# Minibinder design review: DDE-type integrase/transposase/recombinase

The target was a DDE-type integrase/transposase/recombinase from Lactobacillus.

Target sequence: VGKVADNLLQQHFDEERPYHVLHTDITEYALTNGKKVYISPVADEASLEIPACTASYSPDMELVLGMLDELETKLPAYSHPVIHSDQGSQYQSPTYQARLKEMELVQSMS

Starting binder sequence: SRAAFRRYYRMARRLIAKFGPPPATREGRERFVERAMRAVDRALQAAGASDENIMQVLDQIYREFFQ

Predicted starting complex, target first:
């Protein structure tokens, strides 16, 4: 059910037009109290801005779906960017991929 | 609370201001952000900030300085 999307970037990270190529990953940070914070940003390749970013103590689907909900509020009208990630299980999830399709984003994986 | 978040965020910003300006390169910004998050983690823990406030401040710091 989860599927790996094609790599649409082919190692070319030079897009200069805003909201055409986006990059996303999940970063974890270990706090001194023993807990881990998981951060899911999405960055615009052209501007290097981060139009959406979520954090949680749980690395679940709500982390990445919440990031997409915020991103939806920032996308220009009629924008259909490529969103590029690694092959993490969250990005292979049917729920994530259905949400991308609903938002008319084009998925790319490395 | 929102008032507590604002106080902790101001504390974090003052602390990070002592680092100097963030570097221009992506690699430098990544290290700057990691340093900032570690310093803020320690300071907010010492100040007794809740787990919720710590997460919220770290999220805002990442968003603001990773650019």
């Amino acid at each position: 059910v989860g599927k790996v999307a094609d790599n649409l970037l082919q190692q070319h990270f030079d897009e200069e037009r805003p909201y055409h190529v986006l990059h996303t990953d999940i970063t974890e940070y270990a706090l001194t109290n023993g807990k881990k914070v998981y951060i899911s940003p999405v960055a615009d390749e052209a501007s290097l801005e981060i139009p959406a970013c979520t954090a949680s103590y749980s690395p679940d689907m709500e982390l990445v779906l919440g990031m997409l909900d915020e991103l939806e509020t920032k996308l220009p009208a009629y924008s259909h960017p490529v969103i590029h990630s690694d092959q993490g299980s969250q990005y292979q999830s049917p729920t994530y991929q259905a949400r991308l399709k609903e938002m008319e984003l084009v998925q790319s994986m490395s | 609370s929102r008032a507590a978040f604002r106080r902790y965020y101001r504390m974090a910003r003052r602390l990070i201001a002592k680092f100097g300006p963030p570097p221009a390169t992506r690699e430098g910004r990544e290290r700057f952000v990691e340093r900032a998050m570690r310093a803020v983690d320690r300071a907010l823990q010492a100040a007794g900030a809740s787990d919720e406030n710590i997460m919220q401040v770290l999220d805002q710091i990442y968003r603001e300085f990773f650019q």

All structures and binding effects here were computed rather than measured, and may be mistaken.

## Helix 2 and the target's Y29–T32 stretch

Round 1 combined R26→L, D41→Q and R42→N in the binder's helix 2, and is best thought of as a large downgrade to predicted binding. The starting design remained the current lead. In it, D41 lay against the target's Y29, L31 and T32 and hydrogen-bonded to T32, including its backbone, while R42 only grazed T32 and R26 had no lasting contact. The variant could not be placed reliably on the target. Losing the aspartate was the likeliest cause, though the three mutations could not be separated.

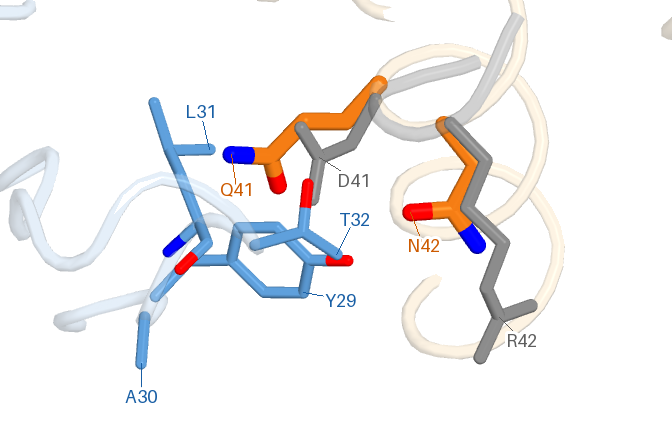
D41→Q and R42→N are laid onto the earlier pose near target Y29, A30, L31 and T32, with old side chains gray, new ones orange and target residues blue. Each close-up shows one of several predicted models, with close polar atoms joined by dashes; the description keeps to bonds found in a majority of the models.

Round 2 tried M37→K, and judged against the current lead, its modelled hold on the target was far looser. The methionine, in helix 2, had rested on the target's Y29 and I39. With lysine, no dependable complex emerged, probably because a charged group is costly to bury against aromatic and aliphatic side chains. The mutation was dropped.

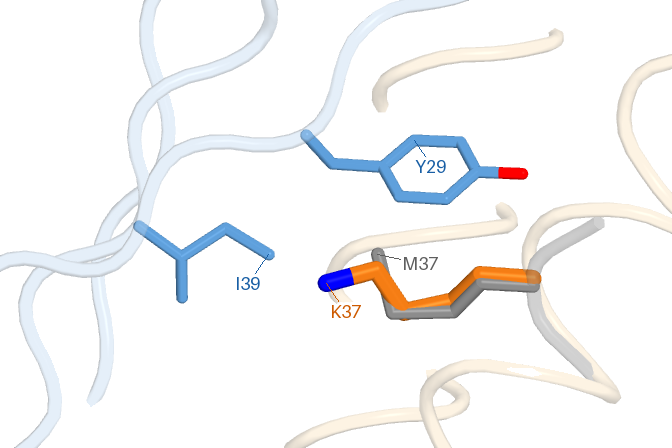
M37→K is overlaid on the earlier pose beside target Y29 and I39.

## Helix 3 near the target's C53 and E70

Round 3 made R63→H, which seemed to hurt predicted binding and was not kept. The arginine had lain along the target's C53, hydrogen-bonded to its backbone and formed a salt bridge with E70, despite the like charge of target K74 nearby. Histidine touched the target's I50, A52 and C53 and bonded to the I50 backbone instead. Being shorter and mostly uncharged, it gave up the salt bridge, and the new contacts apparently did not compensate.

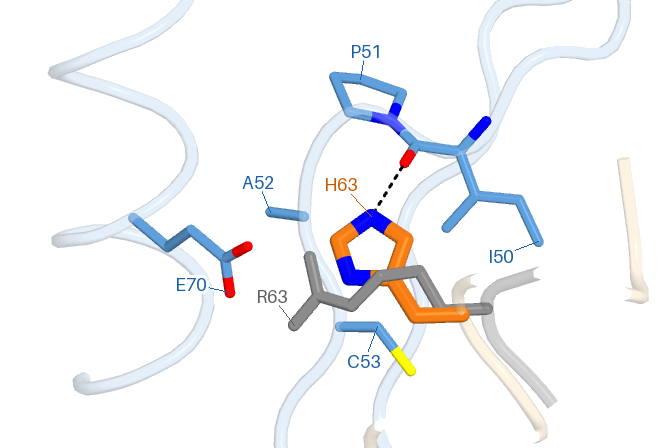
R63→H is shown with target I50, P51, A52, C53 and E70.

## The target-facing side of helix 2

Round 4 tested D41→N alone, and I'd call it a loser for predicted binding, by a wide margin. The binder's position on the target became uncertain, and D41 stayed. Asparagine is nearly the same size as aspartate, but swaps a charged oxygen for an amide NH₂. This suggested that the hydrogen bonds to target T32 depended on the carboxylate, a strong acceptor, and that matching its shape was not enough.

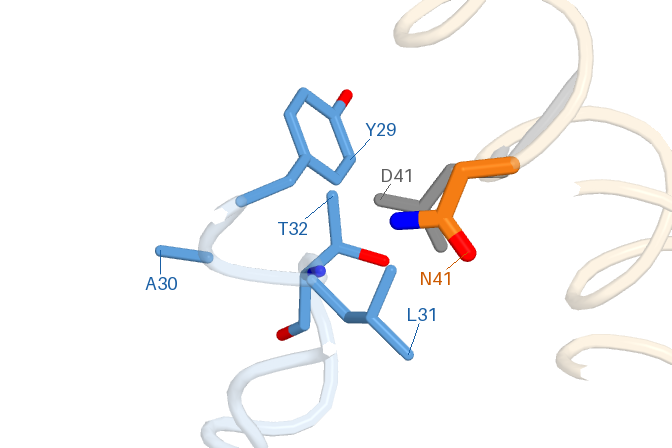
D41→N is laid onto the earlier pose by target Y29, A30, L31 and T32.

Round 5 brought together M37→I, R38→Y and L58→W, which, from what the model said, likely diminished binding severely. In the current lead, M37 met the target's Y29 and I39, R38 made a backbone hydrogen bond to Y29, and L58 in helix 3 brushed Y29, L31 and V37. The variant yielded no trustworthy arrangement and was discarded. A bulky tryptophan might have crowded the interface, but no single mutation could be blamed.

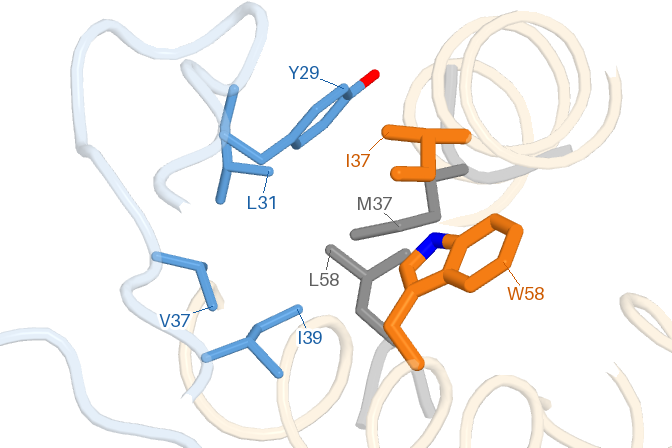
L58→W and M37→I are superimposed on the earlier pose with target Y29, L31, V37 and I39.

In round 6, the R42→K variant's predicted binding paralleled that of the current lead. Lysine settled against the target's T32, which arginine had only skimmed, while the binder's D51 lost a hydrogen bond to target N33. This peripheral position seemed to accept either long, positive side chain, and R42 was retained.

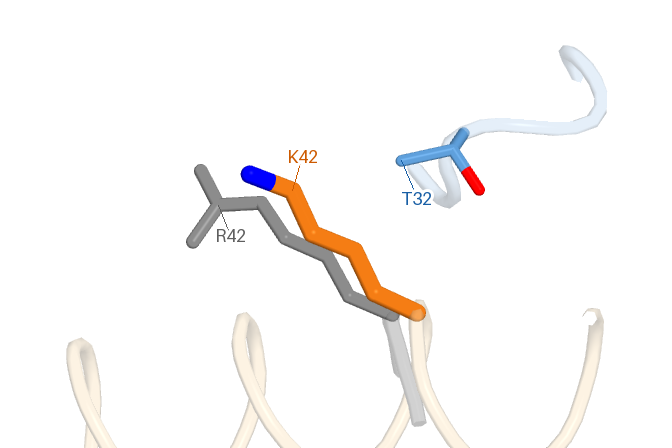
R42→K is shown next to target T32.

Round 7 took M37→I by itself, and it counted as an upgrade to predicted binding. Isoleucine kept the contact with target Y29 but lost the one with I39. Around it, the binder's E34 and Y62 came to rest on Y29, and its L58 on target L31. The backbone hydrogen bond from binder R38 disappeared, as did the close approach of R63 to the target's positive K74. The more compact hydrophobic side chain may have let both helices seat better. This variant became the current lead, and it implicated the other two mutations, or the combination, in round 5.

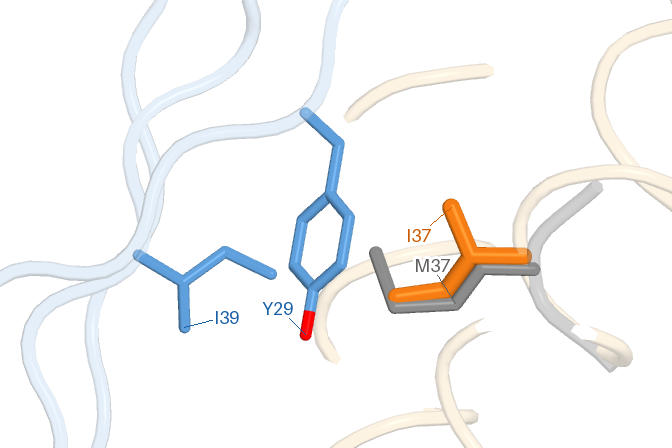
M37→I is shown with target Y29 and I39.

## Contacts around the target's K35, T32 and Y57

Round 8 introduced D51→G, and the computed grip was much looser than the current lead's. The aspartate, early in helix 3, had formed a salt bridge with target K35, hydrogen-bonded to N33, and leaned on K35 and Y57. Glycine preserved only the backbone hydrogen bond to Y57. The lost side-chain contacts plausibly explained the drop, perhaps along with glycine's tendency to weaken helices. D51 stayed.

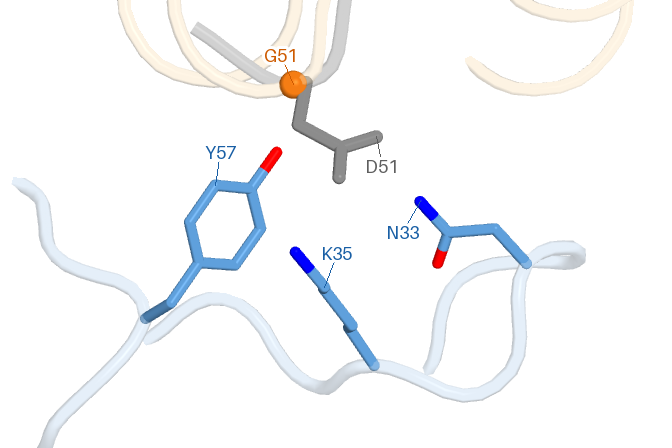
D51→G is shown among target N33, K35 and Y57.

Round 9 combined R38→Y, D41→V and F66→H, which appeared to hurt predicted binding badly and were set aside. Beforehand, R38 had just reached the target's A30, D41 had held L31 and T32, and F66 had sat on I50. Afterwards the model could not settle on a binding mode. Valine's side chain cannot hydrogen-bond to T32, so the result agreed with round 4, although the other mutations may have contributed.

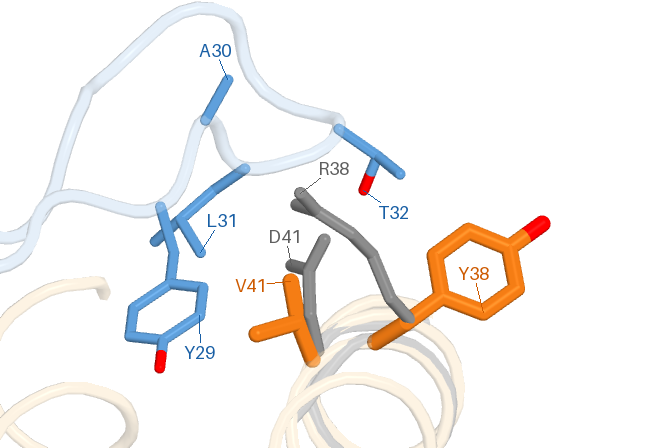
R38→Y and D41→V are overlaid on the earlier pose near target Y29, A30, L31 and T32.

## Helix 3 along the target's C53–Y57 stretch

Round 10 tried M55→R, which I'd rate a loser for modelled binding. The binder's methionine had covered the target's A55, S56 and Y57. Arginine added a hydrogen bond to the A55 backbone and still touched A55 and Y57, but left S56. One new bond probably did not repay the cost of bringing a charge onto this uncharged patch, and the mutation was not carried forward.

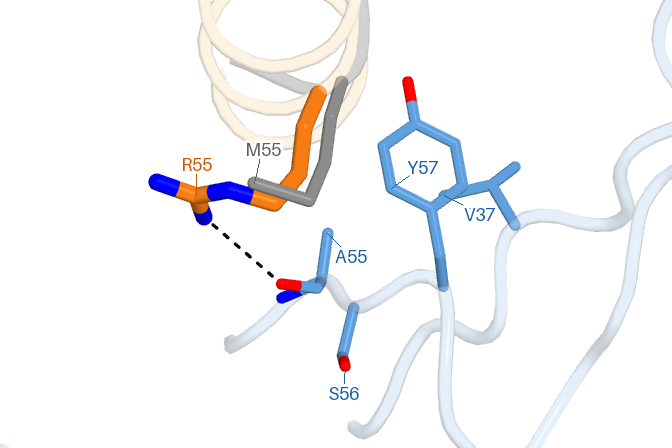
M55→R is shown against target V37, A55, S56 and Y57.

Round 11 made E34→D, M55→I and D59→L, which the model indicated likely enhanced binding. In helix 2, D34 touched target Y29 as the glutamate had. In helix 3, I55 kept all of the methionine's partners and added target V37, while L59 spread over the target's C53, T54 and A55, where the aspartate had met only A55. The binder's D51 lost its hydrogen bond to target N33, and L58 its contact with L31. Broader nonpolar coverage of the strand was a reasonable explanation, though no mutation was tested alone. All three passed into the current lead.

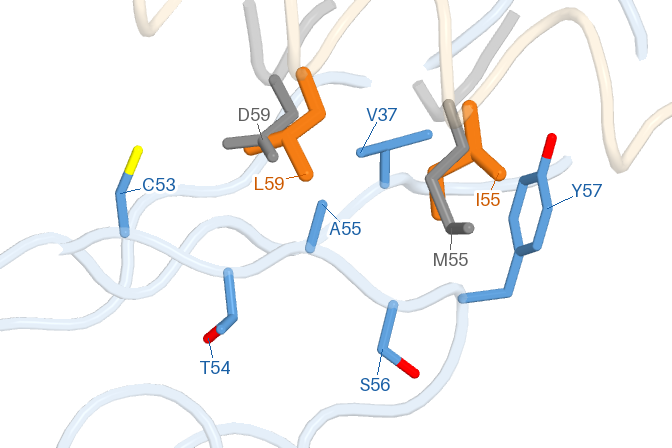
M55→I and D59→L are shown with target V37, C53, T54, A55, S56 and Y57.

## Positions away from the contact surface

In round 12, the I61→V variant was predicted to bind on a par with the current lead. Neither side chain at this helix 3 position made a persistent target contact, so removing a methyl group presumably mattered little. The binder's neighbouring Y62 slipped off target Y29 without evident cost. I61 was kept.

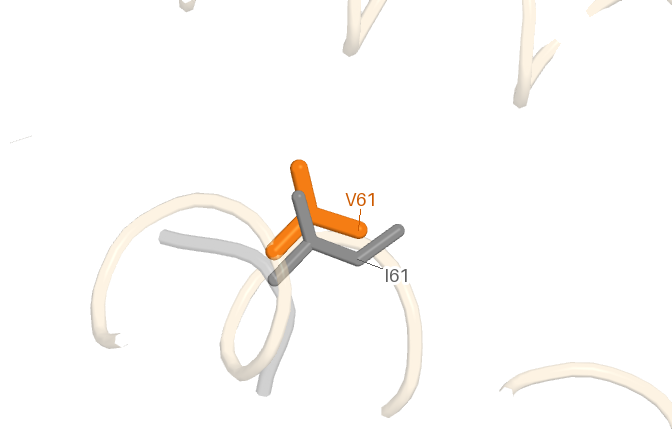
I61→V is shown with no target residue close enough to draw.

Round 13 tested A39→V, best regarded as a neutral mutation for predicted binding. This helix 2 position stayed clear of the target with either residue. Elsewhere, the binder's D34 traded its packing against target Y29 for a hydrogen bond to it. The current lead did not change.

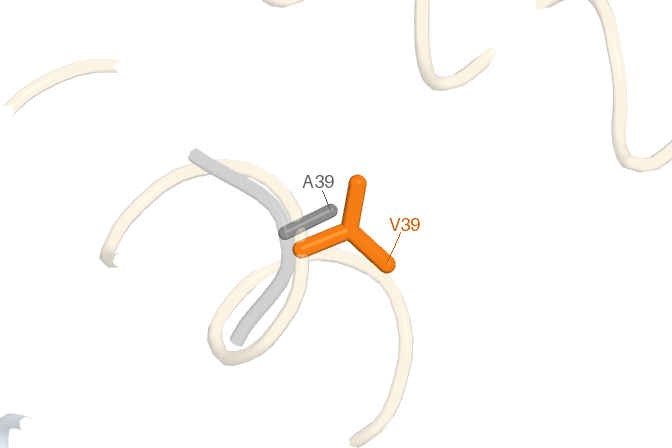
A39→V is shown, with no target residue within drawing range.

## Both helices against the target's strands

Round 14 combined R29→Y, D41→N and I55→E, and the predicted hold was far looser than the current lead's. No credible docked structure resulted, and none of the mutations was kept. The binder's R29 had made no regular contact, but D41 had bonded to target T32, and I55 had covered target V37 and A55 through Y57. D41→N had been damaging alone and may have sufficed here, while glutamate put a charge where arginine had already fared poorly.

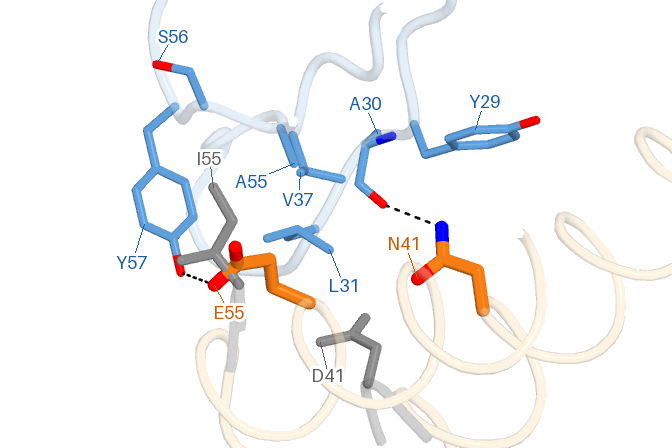
I55→E and D41→N are shown with target Y29, A30, L31, V37, A55, S56 and Y57.

Round 15 made D34→Y, I37→L and L59→F, which looked very harmful to computed binding. In the current lead, D34 and I37 both touched target Y29, and L59 lay across C53, T54 and A55. The variant's placement was too uncertain to read contacts from, and it was dropped. The new aromatic rings may have been too large, or leucine the wrong shape; hydrophobic character alone did not seem sufficient.

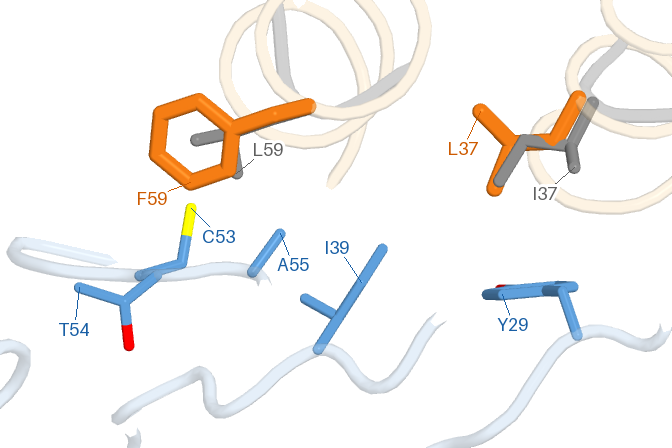
L59→F and I37→L are laid onto the earlier pose near target Y29, I39, C53, T54 and A55.

## Helix 3 beside the target's L31, Y57 and I50

Round 16 tried I54→V, which I'd call neutral for predicted binding. Both side chains made only glancing contact with the target's L31 and Y57, so the extra methyl group appeared to contribute little. I54 remained.

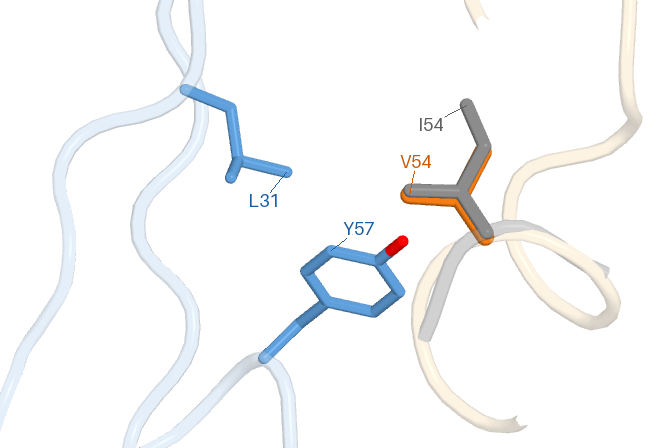
I54→V is shown near target L31 and Y57.

Round 17 made F66→M, and according to the model it likely strengthened binding. Phenylalanine, at the end of helix 3, had pressed against target I50, whereas methionine hardly reached it, and the binder's D34 also lost contact with target Y29. These changes did not explain the gain. The mutation was carried forward.

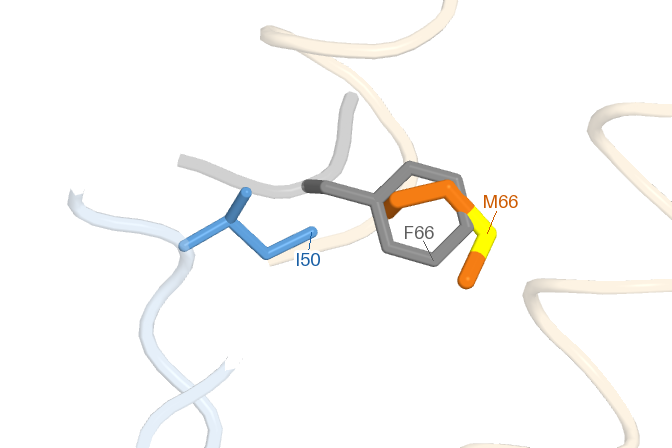
F66→M is shown beside target I50.

## What the target asks of a binder

The best design overall came from round 17 and carried E34→D, M37→I, M55→I, D59→L and F66→M. Its interface was confidently modelled, and it was predicted to bind far better than the starting design.

Final binder sequence: SRAAFRRYYRMARRLIAKFGPPPATREGRERFVDRAIRAVDRALQAAGASDENIIQVLLQIYREFMQ

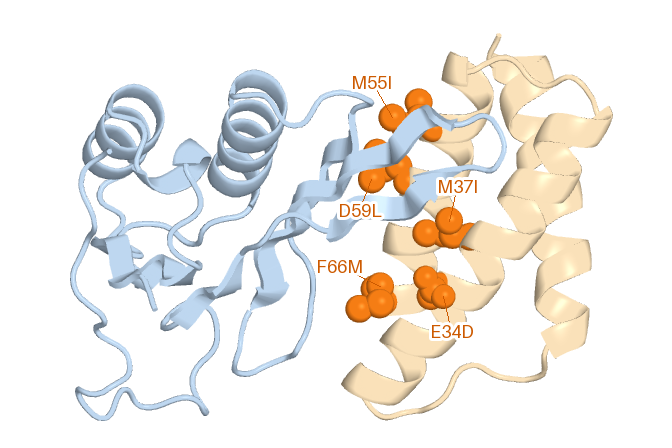
The whole final complex is shown with the target pale blue, the binder pale orange and the side chains that differ from the start as orange spheres.

The predictions favored three charged anchors on the binder: D41 hydrogen-bonding to target T32, D51 pairing with K35, and R63 bridging to E70 while bonding to the C53 backbone. Every variant that replaced one of them fared worse, even with asparagine at position 41.

Between those anchors, they favored medium-sized aliphatic side chains: I37 on target Y29, and I55 and L59 over target V37 and the C53–Y57 stretch, though the latter two were only introduced together, alongside D34. Methionine was preferred to phenylalanine at position 66, for unclear reasons. The binder's Y62 met target Y29, I39, P41 and C53, its Q45 met N33, and its Q67 met E49 and I50, but none of these was varied. Conservative swaps at binder positions 39, 42, 54 and 61 made little difference.

The predictions argued against charged residues at binder positions 37 and 55. They also suggested caution with large aromatics at 34, 38, 58 and 59, although that evidence came only from combined mutations.